# Nanobody variants against a dinitrogenase iron-molybdenum cofactor biosynthesis domain

The target is a bacterial dinitrogenase iron-molybdenum cofactor biosynthesis domain-containing protein.

Target sequence: MNKSPTSLISHISWGRMEVTNNGETYQFKDCKVWPGGAKEWDWRLTGTRHQPGIQPADIEEILAQGIEFIVLSRGMQLMLQTCPETEELLRQSGIEYYIGHTKLAVDLFNSLMKQGKKVGGIFHSTC

Starting nanobody, numbered sequentially along the chain: QVQLVESGGGLAKPGGSLRLSCVATGTIYSSDALGWYRQAPGKDRELVAEILSVDLLYYADSVKGRFTISRDDAKNAVYLQMSDLKSEDTAVYYCNILRQGEPGSNVPLEEYWGQGTRVTVSS

This is the structural model for those sequences.
Amino acid sequence: MNKSPTSLISHISWGRMEVTNNGETYQFKDCKVWPGGAKEWDWRLTGTRHQPGIQPADIEEILAQGIEFIVLSRGMQLMLQTCPETEELLRQSGIEYYIGHTKLAVDLFNSLMKQGKKVGGIFHSTC
Amino acid sequence: QVQLVESGGGLAKPGGSLRLSCVATGTIYSSDALGWYRQAPGKDRELVAEILSVDLLYYADSVKGRFTISRDDAKNAVYLQMSDLKSEDTAVYYCNILRQGEPGSNVPLEEYWGQGTRVTVSS
Repeated sequence: MNKSPTSLISHISWGRMEVTNNGETYQFKDCKVWPGGAKEWDWRLTGTRHQPGIQPADIEEILAQGIEFIVLSRGMQLMLQTCPETEELLRQSGIEYYIGHTKLAVDLFNSLMKQGKKVGGIFHSTC
Repeated sequence: QVQLVESGGGLAKPGGSLRLSCVATGTIYSSDALGWYRQAPGKDRELVAEILSVDLLYYADSVKGRFTISRDDAKNAVYLQMSDLKSEDTAVYYCNILRQGEPGSNVPLEEYWGQGTRVTVSS
């Protein structure tokens, strides 16, 4: 069985995340992560705000990676919502998902990645 | 819809123990994430512990090894066993439910919060 590309969130604290893949560590405040990849999540590109929250456009590129599970963080104080349109997109996709506090979201993401699942995530490290 | 009632707070001495309970007036689903948060005077609310399943739990670093979260879905309850209490554990403790949607269902994301139970740890 061939080894699949992986990404692990190697640090999470207020306003700081580190993602390690292929021996390299990348630092973000907010990020999108999938097997073998990570990038900065810039809320200005889609106009995302804490309310109404994460938009379909924020997760489409993650979904395009062929993942089977997606994790959406709500922030460290649960201020970040998920737009009803995003929720509906997830329900229609058949992809499993978890939406909750960033700390558990990180732990779940890493656990699924270590199990070899194709998991993606979108993470907000502040409020 | 769902109302959450915390109990078990009170006054404790350092090194002491308390057991917080949170009972829901409605059904707790196996897919619900159940959590305890706390807020000390002048501080932001912080996650203390959260449970999705027996294999998926989170504890804040400040409480690891001292607190244990558990759920009893048949009793619609979530618990926080607090041991080796410290003065910095003084706070109002809130339980919550983060209801997850399910693929192919009309169940929306919902969150429910209790009114809180006060824990004071002082010598």

All structures and binding outcomes here are computed predictions, not measurements.

## 1. Tryptophan in place of Gly101

This CDR3 variant is predicted to bind more weakly than the parent sequence. Glycine grazes the target's Tyr97, whereas tryptophan finds no lasting contact, and the backbone hydrogen bond between binder Gly104 and target Arg91 disappears. The loop may depend on glycine's flexibility here.

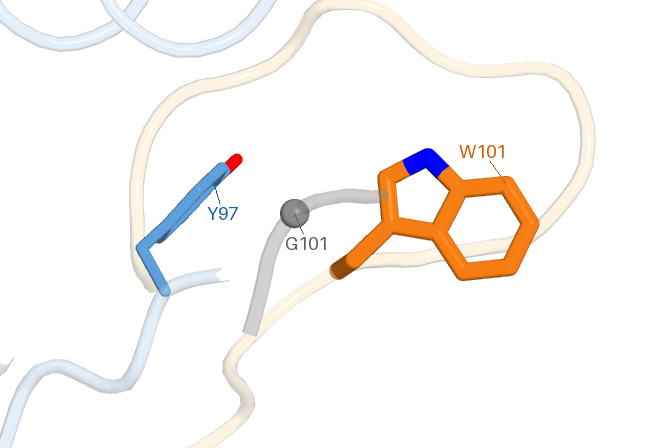
Tryptophan in place of Gly101 near target Tyr97, with the old side chain gray, the new one orange and target residues blue. The close-ups each come from a single predicted structure, whose polar contacts are dashed; the description keeps to bonds found in a majority of the models.

## 2. Lysine in place of Leu98

Predicted binding is much weaker with this CDR3 replacement. Leucine lightly touches the target's Arg74 and Gly100, and the lysine variant cannot be placed reliably. A positive charge so close to Arg74 may be unfavorable.

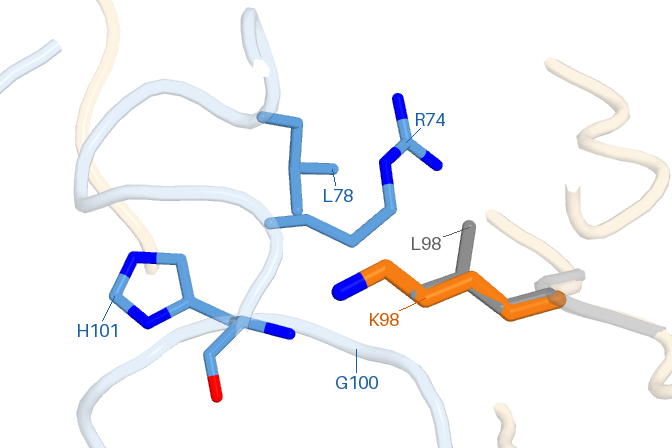
Lysine in place of Leu98, overlaid on the parent's pose, with target Arg74, Leu78, Gly100 and His101.

## 3. Threonine in place of Gly104

The model predicts weaker binding for this CDR3 variant. Glycine forms a backbone-to-backbone hydrogen bond with Arg91 on a target helix, but with threonine the binding arrangement is uncertain. A side chain branched next to the backbone may restrict the loop shape that bond requires.

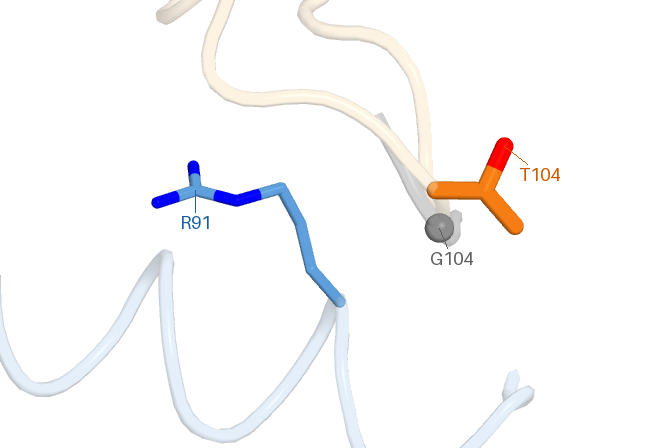
Threonine in place of Gly104, with target Arg91.

## 4. Arginine in place of Tyr58

With arginine at this CDR2 position, the nanobody is predicted to bind more weakly. Tyrosine lies against the target's helical Lys103 and Leu104. Arginine instead hydrogen-bonds to the backbone of target Asp107, and the nanobody sits differently. One polar link apparently does not make up for the ring's broad nonpolar contact.

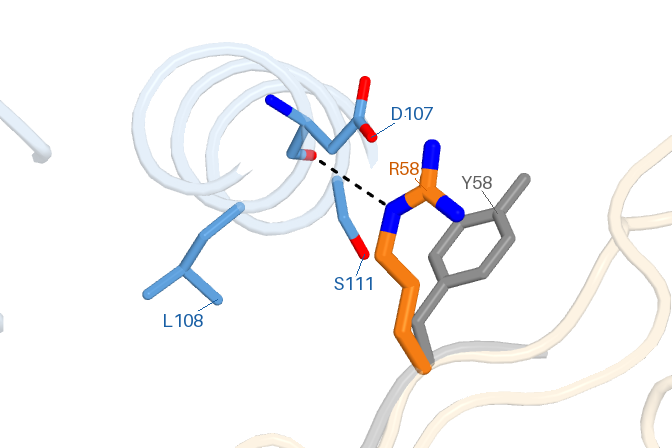
Arginine in place of Tyr58, with the parent overlaid on the new pose, beside target Asp107, Leu108 and Ser111.

## 5. Alanine in place of Gly104

Predicted binding is essentially unchanged, and the parent sequence keeps glycine. Alanine preserves the CDR3 backbone hydrogen bond to target Arg91. Taken with the threonine variant, this suggests room for a methyl group but not for a branched side chain.

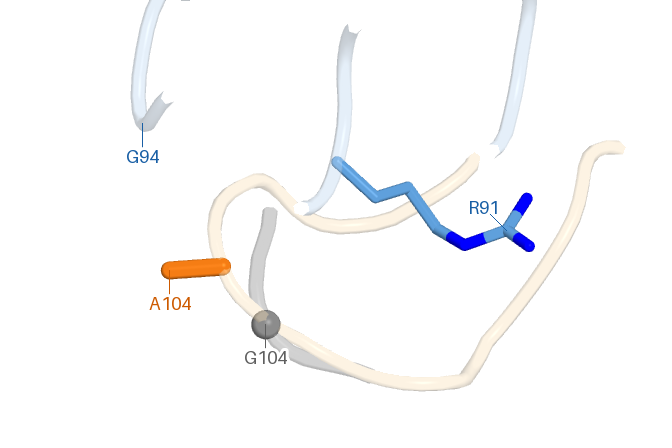
Alanine in place of Gly104, with target Arg91 and Gly94.

## 6. Alanine in place of Leu57

This CDR2 variant is predicted to bind about as tightly as the parent sequence and is not carried forward. Leucine only brushes the target's Leu104 and Asp107, and alanine still brushes Asp107. Trimming the side chain seems to remove little of value.

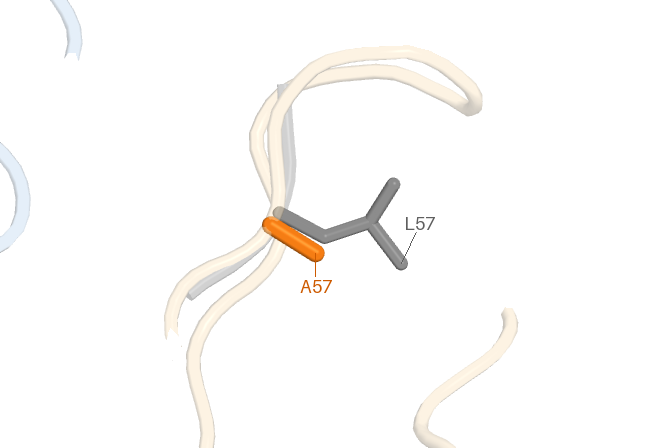
Alanine in place of Leu57, with no target residue near enough to be drawn.

## 7. Tyrosine in place of Glu50

The replacement, in CDR2, is predicted to make the nanobody bind much more weakly. Glutamate rests against the target's Leu104, while the tyrosine variant has no dependable modeled position. A rigid ring may not fit where the slimmer, flexible glutamate does.

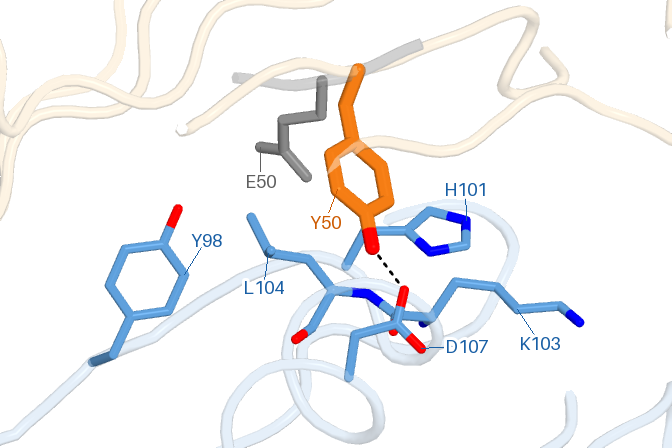
Tyrosine in place of Glu50, with target Tyr98, His101, Lys103, Leu104 and Asp107.

## 8. Serine in place of Asp32

Weaker binding is predicted for this CDR1 variant. Aspartate makes no persistent contact with the target, yet the serine variant's placement is uncertain. The contacts do not explain the result.

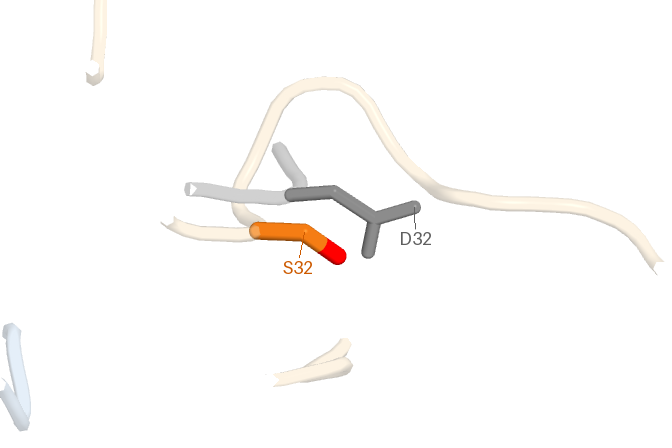
Serine in place of Asp32, with no target residue within drawing range.

## 9. Serine in place of Leu56

Here the nanobody is predicted to bind more weakly. This CDR2 leucine meets Leu108 on a target helix, and with serine the model settles on no clear arrangement. Serine is probably too short and polar to preserve that hydrophobic contact.

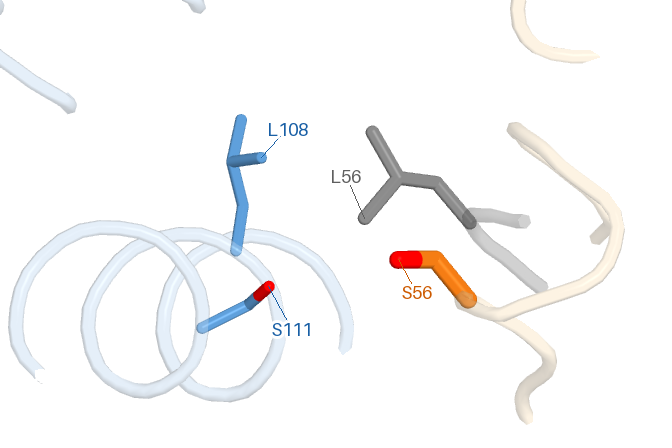
Serine in place of Leu56, with target Leu108 and Ser111.

## 10. Leucine in place of Gln100

Predicted binding falls sharply with this CDR3 replacement. Glutamine lies along the target's Tyr98 and hydrogen-bonds to the backbone of Ile99, both in a strand. The leucine variant cannot be positioned with confidence, plausibly because its side chain has no polar group to make that bond.

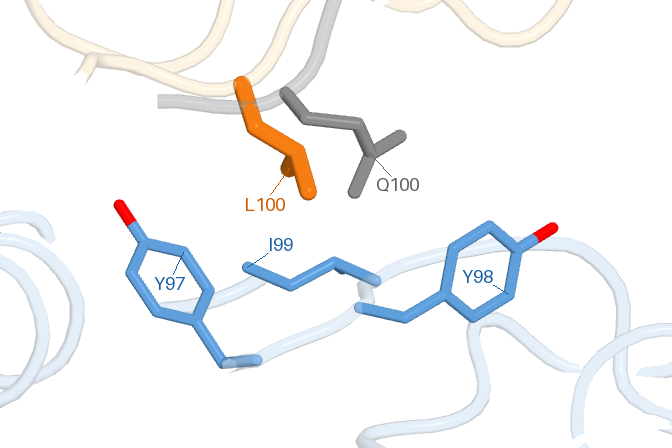
Leucine in place of Gln100, with target Tyr97, Tyr98 and Ile99.

## 11. Isoleucine in place of Leu57

This variant is predicted to bind more tightly and becomes the parent sequence. Leucine skims the target's Leu104 and Asp107, while isoleucine makes no consistent contact, so direct contacts do not account for the gain. An indirect effect on the shape of CDR2 is possible.

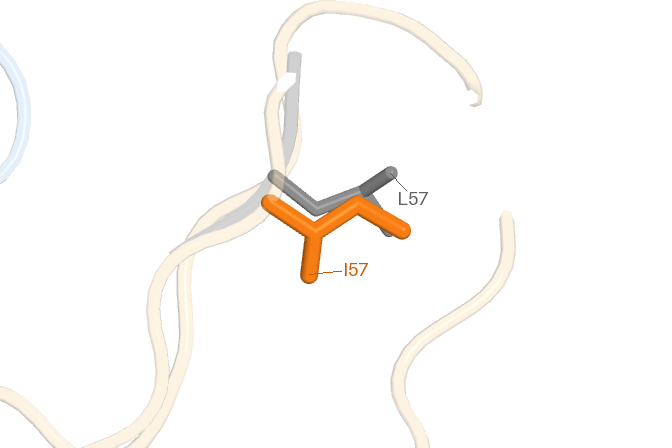
Isoleucine in place of Leu57, with no target residue close enough to show.

## 12. Arginine in place of Leu56

The arginine variant is predicted to bind far more weakly. In the parent sequence, leucine sits against the target's Asp107 and Leu108, but arginine leaves the complex poorly defined. Although Asp107 offers an opposite charge, covering Leu108 with a nonpolar group appears to matter more.

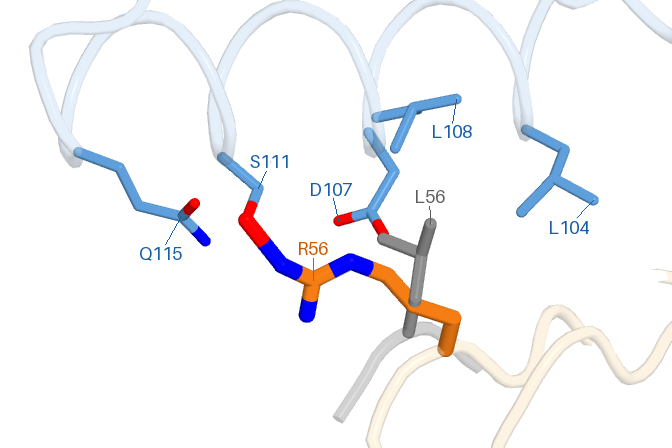
Arginine in place of Leu56, with target Leu104, Asp107, Leu108, Ser111 and Gln115.

## 13. Histidine in place of Leu56

Histidine also gives much weaker predicted binding. Leucine's contacts with target Asp107 and Leu108 give way to an uncertain placement. Serine, arginine and histidine differ widely in size but are all polar, which points to polarity as the shared problem.

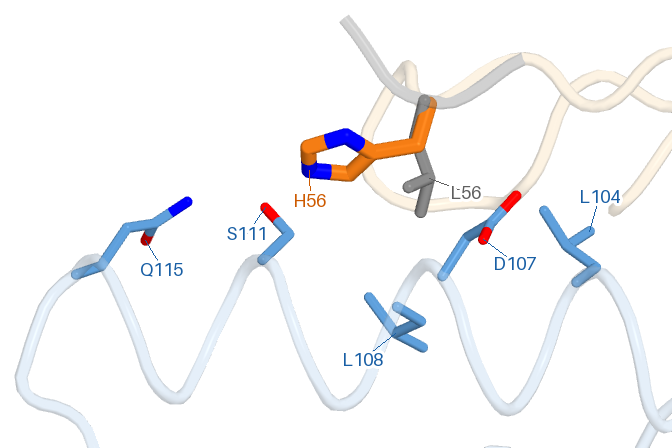
Histidine in place of Leu56, overlaid on the parent's pose, with target Leu104, Asp107, Leu108, Ser111 and Gln115.

## 14. Isoleucine in place of Ala33

The nanobody is predicted to bind more weakly with this CDR1 replacement. Alanine just reaches the target's Tyr98 and Leu104, whereas isoleucine presses against Tyr98. Binder Leu52, Tyr58 and Pro103 gain contacts with target Tyr98, His101 and Gly94, respectively.

However, binder Asp44 loses its hydrogen bond and packing with target Gln77, and binder Tyr58 loses a hydrogen bond to target Lys103. The added bulk may shift the interface at a net cost.

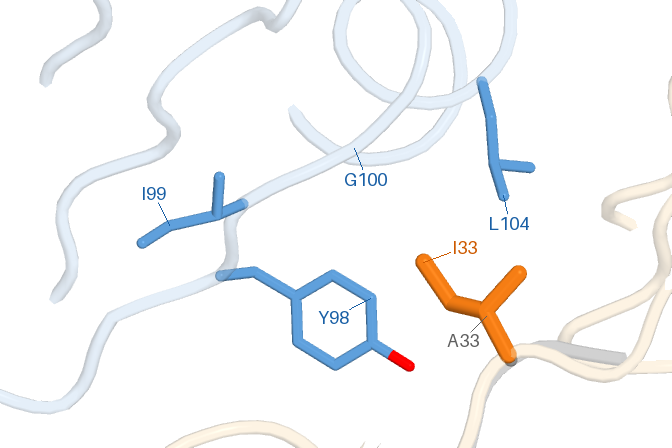
Isoleucine in place of Ala33, with target Tyr98, Ile99, Gly100 and Leu104.

## 15. Arginine in place of Pro103

Tighter binding is predicted, and this CDR3 replacement joins Ile57 in the parent sequence. Proline grazes the target's Arg91, while arginine settles against Gly94 in a target loop. Binder Leu98 also gains contact with target Leu78, and binder Leu109 with target Glu87. No salt bridge appears, so the benefit may come from added packing and a less constrained backbone.

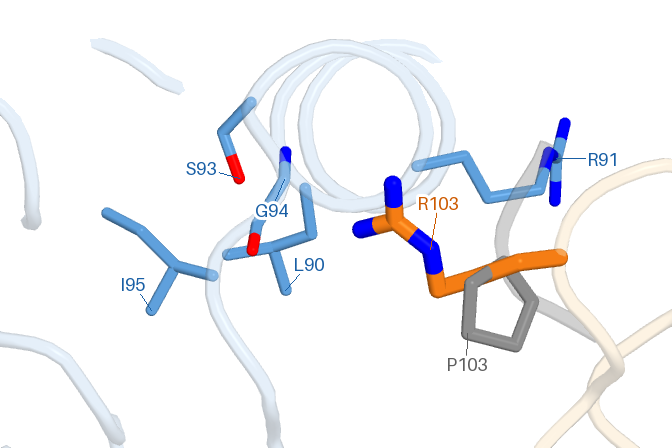
Arginine in place of Pro103, with target Leu90, Arg91, Ser93, Gly94 and Ile95.

## 16. Isoleucine in place of Ala33, with Arg103 present

On this parent sequence, the variant is predicted to bind much more weakly. Alanine's light touch on target Tyr98 becomes firm contact with Tyr98 and Leu104. Meanwhile, binder Tyr37, Leu98 and Gln100 lose packing with target His101, Leu78 and Ile99, respectively. In both backgrounds, local contact comes with losses elsewhere, suggesting that isoleucine acts as a wedge.

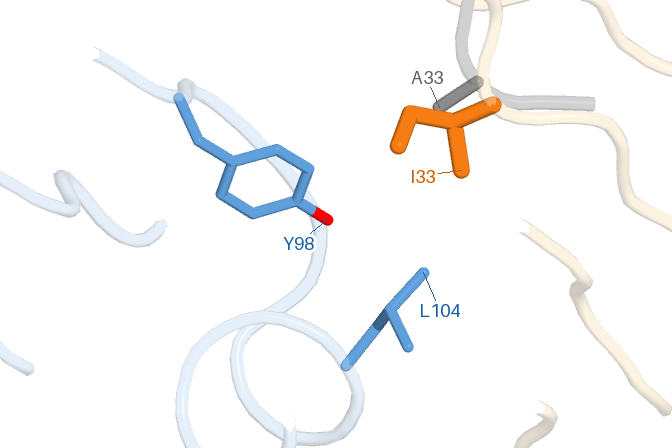
Isoleucine in place of Ala33 in the Arg103 background, with target Tyr98 and Leu104.

## 17. Phenylalanine in place of Leu56

Phenylalanine is predicted to make the nanobody bind more tightly, and it is carried forward. In this parent sequence, leucine contacts only target Leu108, whereas the ring spans Leu104, Asp107, Leu108 and Ser111. Binder Tyr58 gains contact with target Asp107, though binder Leu98 loses target Leu78. Unlike the polar replacements, phenylalanine keeps the position hydrophobic while covering more of the helix, which likely explains the gain.

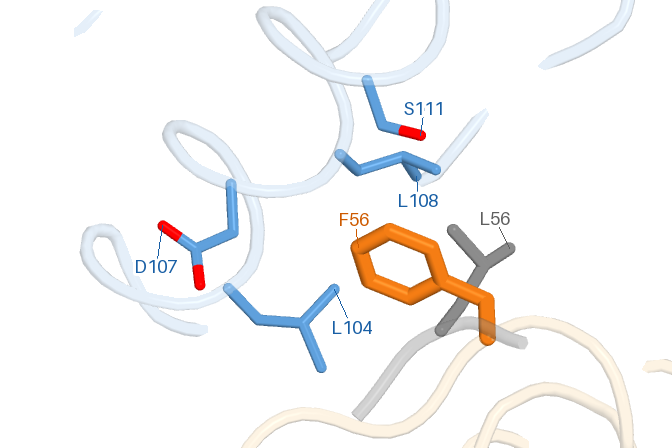
Phenylalanine in place of Leu56, with target Leu104, Asp107, Leu108 and Ser111.

## What this target wants from a binder

The best design carries Phe56, Ile57 and Arg103. It is predicted to bind far more tightly than the starting nanobody, with a confidently modeled interface.

Final sequence: QVQLVESGGGLAKPGGSLRLSCVATGTIYSSDALGWYRQAPGKDRELVAEILSVDFIYYADSVKGRFTISRDDAKNAVYLQMSDLKSEDTAVYYCNILRQGERGSNVPLEEYWGQGTRVTVSS

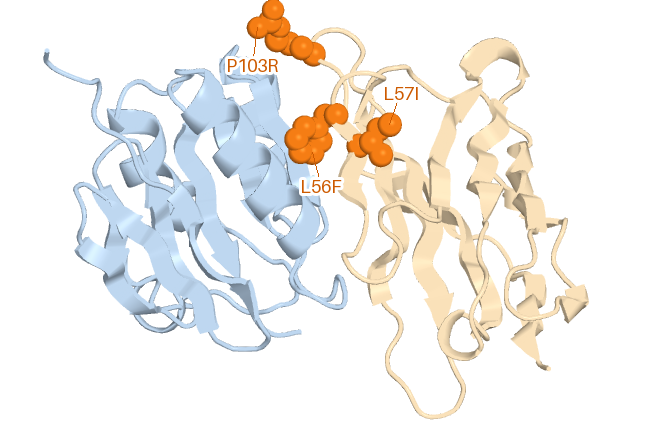
The final complex, with the target pale blue, the binder pale orange and side chains that differ from the start as orange spheres.

The predictions favor broad hydrophobic coverage of the target helix running from Lys103 to Ser111. Binder Phe56 and Tyr58 supply aromatic rings there, while Glu50 and Leu52 contact both target Leu104 and the strand residue Tyr98, with Glu50 hydrogen-bonding to the latter. Isoleucine is favored at binder position 57, though not through direct contact.

In CDR3, the predictions favor a hydrogen-bonding side chain at position 100, where glutamine engages the target strand from Tyr97 to Ile99, and arginine over proline at position 103. Binder Leu109 contacts target Thr82, Glu87 and Ile99, and binder Glu111 forms a salt bridge with target Arg74. In the framework, Tyr37, Leu47 and Trp113 between them cover target Leu78 and His101, while Asp44 meets target Gln77. Positions 109 and 111 and these framework residues are not varied, so their preferences remain open.

In the binder, the predictions argue against polar side chains at position 56, positive charge at 58 or 98, leucine at 100 and serine at 32. They also disfavor added bulk at 33, 50 and 101, and a branched side chain at 104, where alanine is tolerated.